Side-chain swaps in a minibinder for a nuclear transport factor 2 family protein

The target is a nuclear transport factor 2 family protein from the Terrabacteria group.

Target sequence: MIKREFAEKWIYKLKKYWLEKNIDGVCSLFTNTKFYQETPFIKPFLTIEEIKEEWYHVKNEEIHNIEINVLAIDGNTVIANWYLEQNNDVYDGIYQIMFNDKNECIYFKSWEMLKQEVENNG

Starting binder sequence: MKNELSPEEEKAIREEFQEAFRAYEESGSGNSREALQDAIEEIRKEAKKNGISKRAFKRTLLRFLANRQ

A model of the two together, with the target as the first chain:
């Protein structure tokens, strides 16, 4: 059973490493991850090398704001909301994060929505 | 690699997504989720051959999904 304090610390580490663009830090959270899907319908990553390659792209982004909050915990599953302002884009989404009995992330699945706006060109 | 697509490039990729989802619905097979993931991956590989970055590809997919009603 995952404790709320653990889930919040794990989420905080993800946010911290993301803001710092600390790729090794992010990868340390996913050392034992067997399934990593960045968004629906994209083929999941099954290796840490694939996960690292994806996260390497963060070095080229301007991150203006990121918020990640635990919404629910059910057994070994944590559900979180995430919100990202990056470059000129706004994302809002959900993570499903599953842990083994050693509190290692084994499954990470993300849903993301890119904000669609009608802009005032004034 | 391009992070910004022309309207024509974005339209071409959107049309490929439309075909992939149409084929997925037509298949009716129990393995359709993995087949759709493979179809999307093939579109990504072709986009990469044409110089389109993973970032631009994903943004186009997210726009497609948001407007797919």
């Amino acid at each position: 059973m995952i404790k709320r304090e653990f889930a919040e610390k794990w989420i905080y580490k993800l946010k911290k490493y993301w803001l710092e663009k600390n790729i090794d830090g992010v990868c340390s959270l996913f050392t034992n991850t067997k399934f990593y899907q960045e968004t629906p319908f994209i083929k999941p990553f099954l290796t840490i090398e694939e996960i690292k390659e994806e996260w390497y792209h963060v070095k080229n982004e301007e991150i203006h704001n990121i918020e990640i909050n635990v919404l629910a915990i059910d057994g070994n599953t944590v559900i979180a909301n995430w919100y990202l302002e990056q470059n000129n884009d706004v994302y809002d989404g959900i993570y499903q994060i599953m842990f083994n009995d050693k509190n290692e992330c084994i499954y990470f699945k993300s849903w993301e929505m890119l904000k669609q706006e009608v802009e005032n060109n004034g | 690699m391009k992070n910004e697509l022309s309207p024509e490039e974005e339209k071409a990729i959107r049309e490929e997504f439309q075909e992939a989802f149409r084929a997925y619905e037509e298949s009716g097979s129990g393995n359709s989720r993995e087949a759709l993931q493979d179809a999307i991956e093939e579109i990504r590989k072709e986009a990469k051959k044409n110089g389109i970055s993973k970032r631009a590809f994903k943004r186009t997919l997210l726009r497609f999904l948001a407007n797919r009603q």

All structures and binding effects described here are computed, not measured.

The first round changes the binder by R59→Y and L62→F. R59 forms a salt bridge with target D89, and L62 lies against target Y91, E112 and L114. What follows for predicted binding is impairment relative to the parent sequence, the best design so far. The variant cannot be placed reliably, but lost charge or crowding by the rings may be responsible.

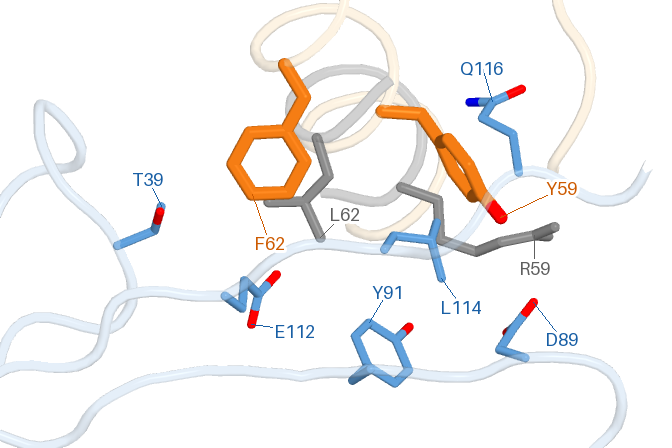
L62→F and R59→Y near target D89, Y91, E112 and L114, with old side chains gray, new ones orange and target residues blue. These views use one predicted model apiece and draw its polar contacts as dashes; the text goes by what most predictions agree on, which may be fewer bonds.

The next swaps are L36→R, K54→R and K58→Y. L36 touches target F41, K54 pairs with target E38 and E54, and K58 pairs with target E38 and E112. If these swaps are introduced, binding is expected to weaken greatly. No dependable pose emerges. Tyrosine cannot replace the salt bridges of K58, and arginine may suit the nonpolar contact of L36 poorly.

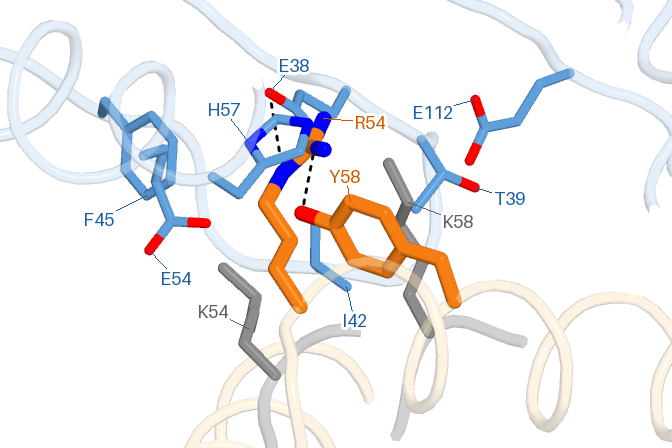
K58→Y and K54→R near target E38, E54 and E112.

Binding is next evaluated for Q37→M and R59→K. The binder's Q37 meets target F41 and K43, while R59 pairs with target D89. The swaps help predicted binding and enter the parent sequence. M37 touches target F41 and P44, and K59 keeps the salt bridge while reaching target L114. Better nonpolar contact from either may outweigh the salt bridges that binder K54 loses.

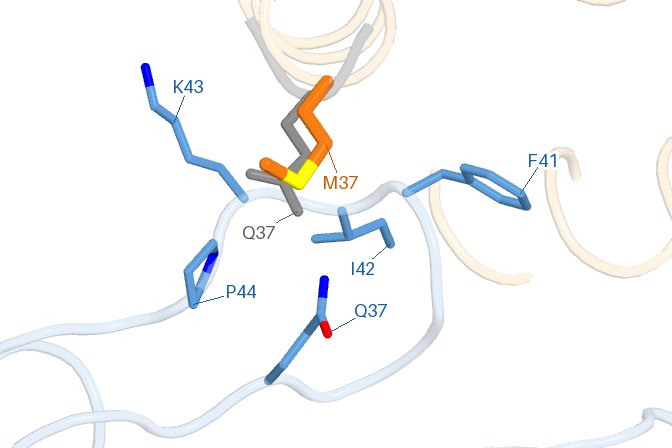
Q37→M near target F41, K43 and P44.

In the round with F21→W, K49→A and K54→F, the old F21 rests on target F41, K49 has no lasting target contact, and K54 only grazes target F45 and E54. Predicted affinity stands about level with that of the parent sequence, which is kept. W21 still meets target F41, and F54 settles among target E38, I42, F45 and E54. The contacts do not explain why this brings no gain.

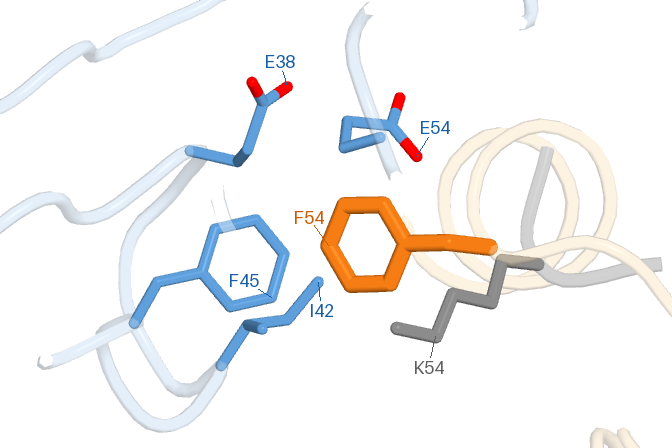
K54→F near target E38, I42, F45 and E54.

The binder is then changed by M37→S and L61→K, where M37 touches target F41 and P44 and L61 touches target I42. A large impairment of predicted binding follows, and the pose is uncertain. Both swaps put polar groups against a nonpolar patch, probably leaving it poorly covered.

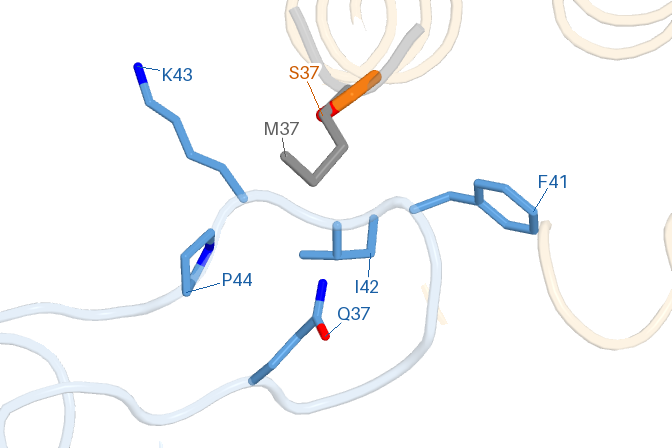
M37→S near target F41 and P44.

Another round combines L36→F, K59→R and L62→F. L36 contacts target F41, K59 target D89 and L114, and L62 target Y91, E112 and L114. With these swaps, binding is expected to weaken sharply. The model finds no trustworthy arrangement. L62→F recurs from the first round, suggesting that a ring fits badly there, though it is never tested alone.

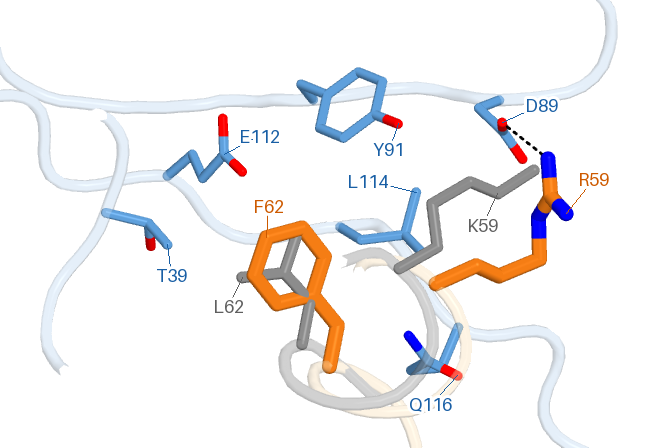
L62→F and K59→R near target D89, Y91, E112 and L114.

The swaps K59→L, R63→Y and A66→Q replace the lysine paired with target D89 and the residues lying against target Q116. Together they hurt predicted binding severely, leaving the binder's position unresolved. Removing positive charge near an acidic surface is a plausible cause, as is added bulk at binder position 66.

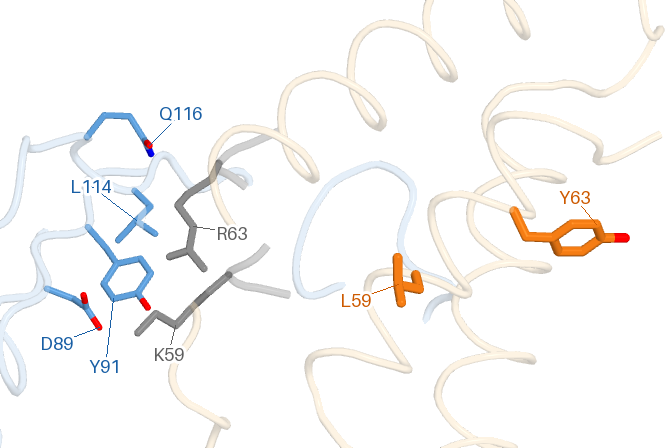
K59→L and R63→Y near target D89, L114 and Q116, with the variant laid onto the earlier design's pose.

F21→W and K49→A now accompany R55→F. F21 touches target F41, K49 has no stable partner on the target, and R55 pairs with target E61. Modelled affinity stands below that of the parent sequence. W21 keeps its contact and F55 lies against target H57 and E61, but the salt bridge is gone, and binder L65 leaves target F41. A ring unable to hydrogen-bond may be a poor neighbor for the glutamate.

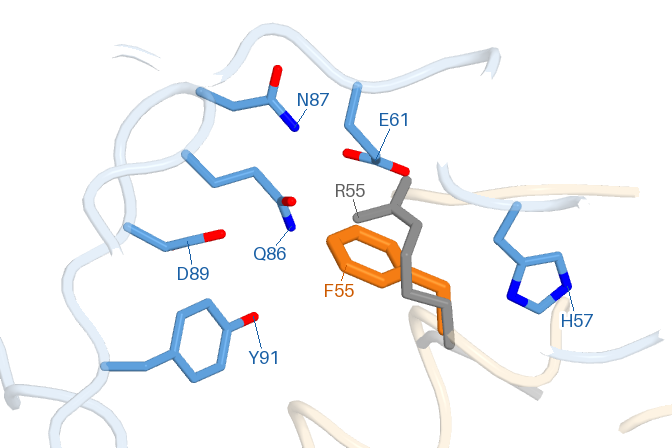
R55→F near target H57 and E61.

Next the binder receives R55→T, L61→A and L62→M. The old residues meet, respectively, target E61, target I42, and the patch of target Y91, E112 and L114. The predicted result is a large impairment, with no reliable pose. Shortening positions 55 and 61 probably sacrifices both charge pairing and nonpolar contact.

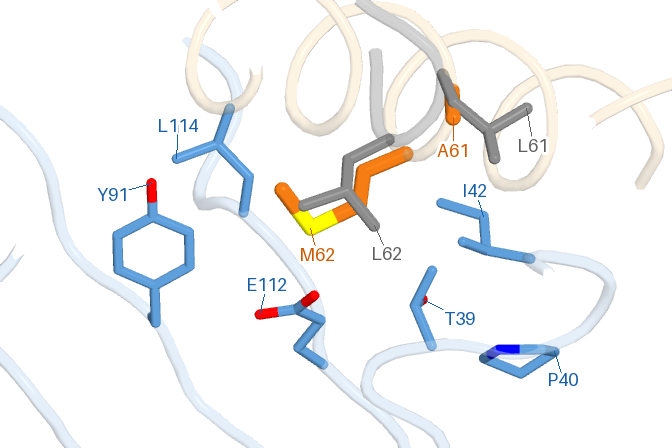
L62→M and L61→A near target I42, Y91, E112 and L114.

L36→I, K58→R and L61→G alter the leucines touching target F41 and I42 and the lysine between target E38 and E112. If they are introduced, predicted binding weakens greatly. The complex is too uncertain to read contacts from. Glycine is a likely culprit, since it removes a side chain and tends to destabilize helices, but the subtler swaps may contribute.

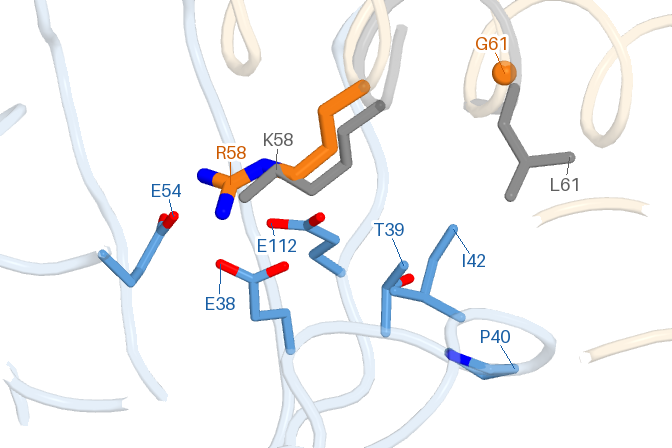
K58→R and L61→G near target E38, I42 and E112.

Binding is evaluated for F21→L and R63→K, whose old side chains touch target F41 and Q116 respectively. The pair hurts predicted binding. L21 holds no steady contact, K63 shifts to target L114, and binder L65 also loses target F41. Leucine may be too short to do the ring's job at position 21.

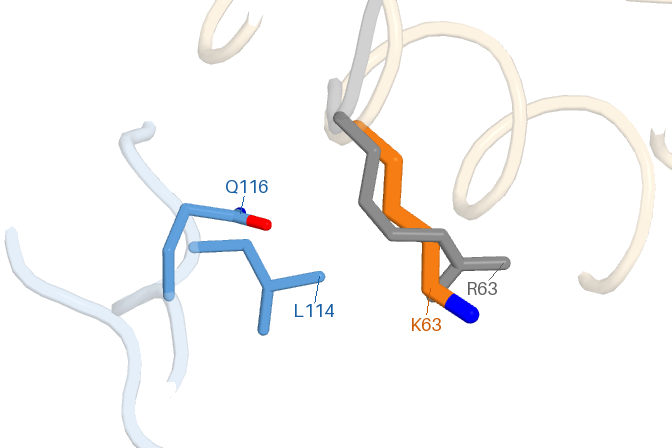
R63→K near target L114 and Q116.

The following round makes R55→E, L61→M and L62→A, replacing the partners of target E61, of target I42, and of target Y91, E112 and L114. Computed affinity stands far below that of the parent sequence. M61 still reaches target I42, but A62 retains only target L114, and binder K58 loses some of its packing. E55 hydrogen-bonds to target Y91 yet sits close to target E54 and E61. Charge repulsion and thinner packing probably both matter.

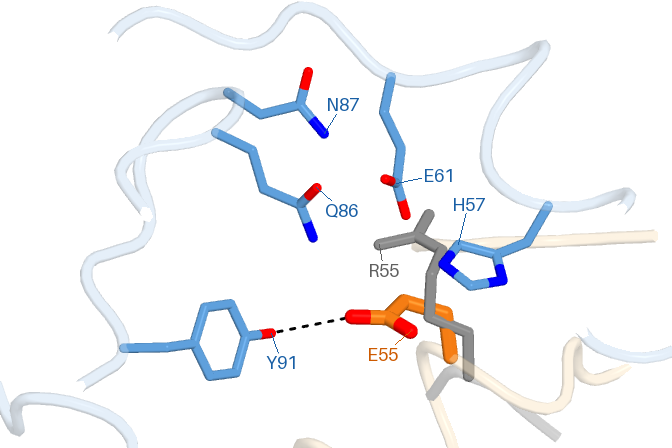
R55→E near target H57, E61 and Y91.

The binder is changed by F21→W and K54→F, this time keeping K49. As before, F21 meets target F41 and K54 just brushes target F45 and E54. What follows for predicted binding is enhancement, and both swaps are carried forward. W21 stays on target F41, while F54 covers target E38, I42, F45 and E54, plausibly burying more nonpolar surface. Only K49→A separates this variant from the earlier level one, so K49 appears useful, though target contacts do not show why.

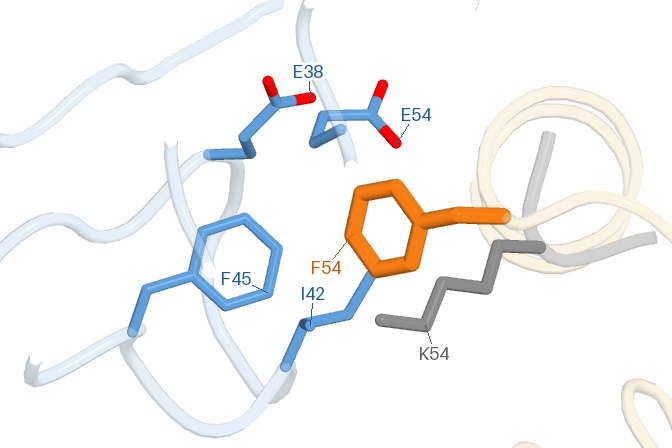
K54→F near target E38, I42, F45 and E54.

F57→W and K59→R replace a ring against target I42 and the lysine touching target D89 and L114. If both are introduced, binding is expected to weaken. W57 adds no new partner, and R59 touches target L114 without the salt bridge. Arginine made that bridge in the starting design, so its loss may reflect the changed surroundings.

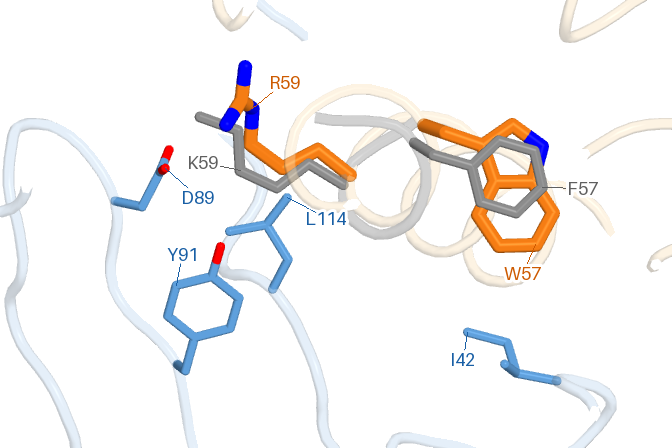
K59→R and F57→W near target I42, D89 and L114.

Binding is then evaluated for A35→D, R55→H and L61→F. A35 has no lasting target contact, R55 now pairs with target E54 and E61 beside H57, and L61 touches target I42. The swaps help predicted binding and join the parent sequence. D35 likewise lacks a steady partner. H55 rests against target H57 and hydrogen-bonds to target E61, with a backbone hydrogen bond to target E54, so a salt bridge seems dispensable here. F61 spreads across target T39, F41 and I42. Either ring could account for the gain.

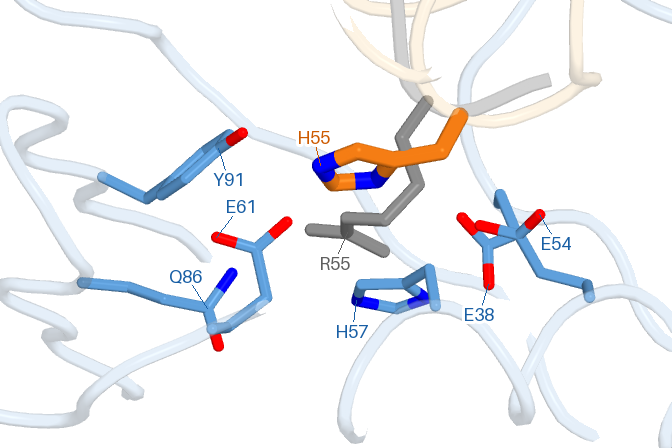
R55→H near target E54, H57 and E61.

The swaps N3→Y, G30→P and E41→D involve a loop asparagine grazing target N60, a loop glycine with no steady target contact, and a glutamate against target K43. Predicted affinity stands above that of the parent sequence, and the swaps are kept. Y3 lies against target H57 and N60, and D41 stays beside target K43. The tyrosine may extend the interface, while P30, still without a target partner, may stiffen its loop.

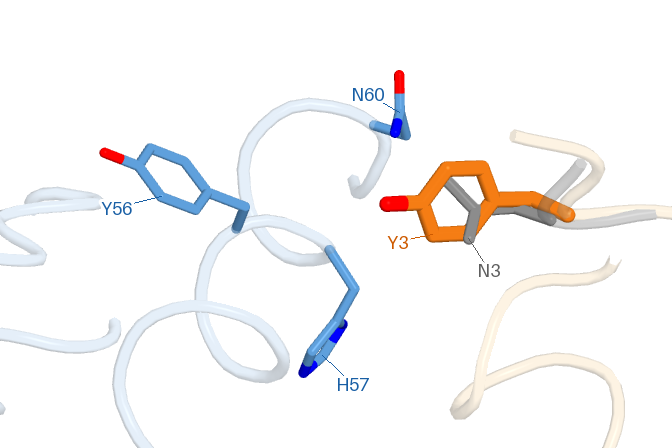
N3→Y near target Y56, H57 and N60.

This design is the best overall, with a confidently modelled interface and predicted binding far better than at the start.

Final binder sequence: MKYELSPEEEKAIREEFQEAWRAYEESGSPNSREDLMDAIDEIRKEAKKNGISFHAFKKTFLRFLANRQ

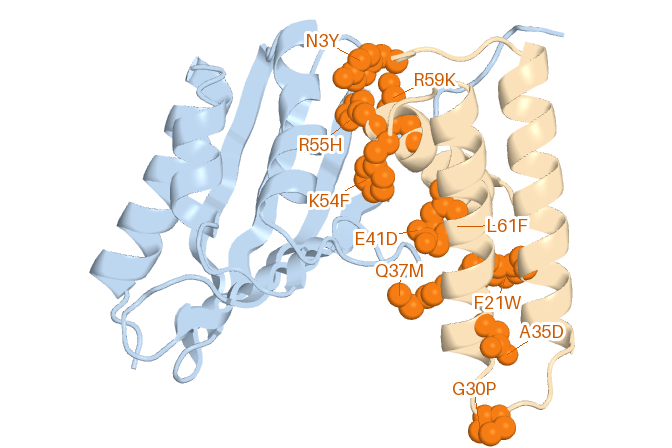
The whole final complex, with the target pale blue, the binder pale orange and side chains that differ from the start as orange spheres.

The predictions favor generous nonpolar cover for target F41 and I42. Binder W21, L36, M37 and I40 surround the former, F54 and F57 meet the latter, and F61 touches both. Around this core they favor complementary charges: binder K58 between target E38 and E112, K59 at target D89, and D38 at target K43. Leucine is preferred at binder position 62, against target E112 and L114. Near target H57, polar rings are favored, with binder H55 hydrogen-bonding to target E61 and Y3 reaching target N60.

Since the swaps come in groups, the cautions are inferences. The predictions argue against small or charged residues at binder position 61, a polar stub at 37, a shorter side chain at 21, a ring or alanine at 62, negative charge at 55, and loss of the lysines at 49, 58 and 59.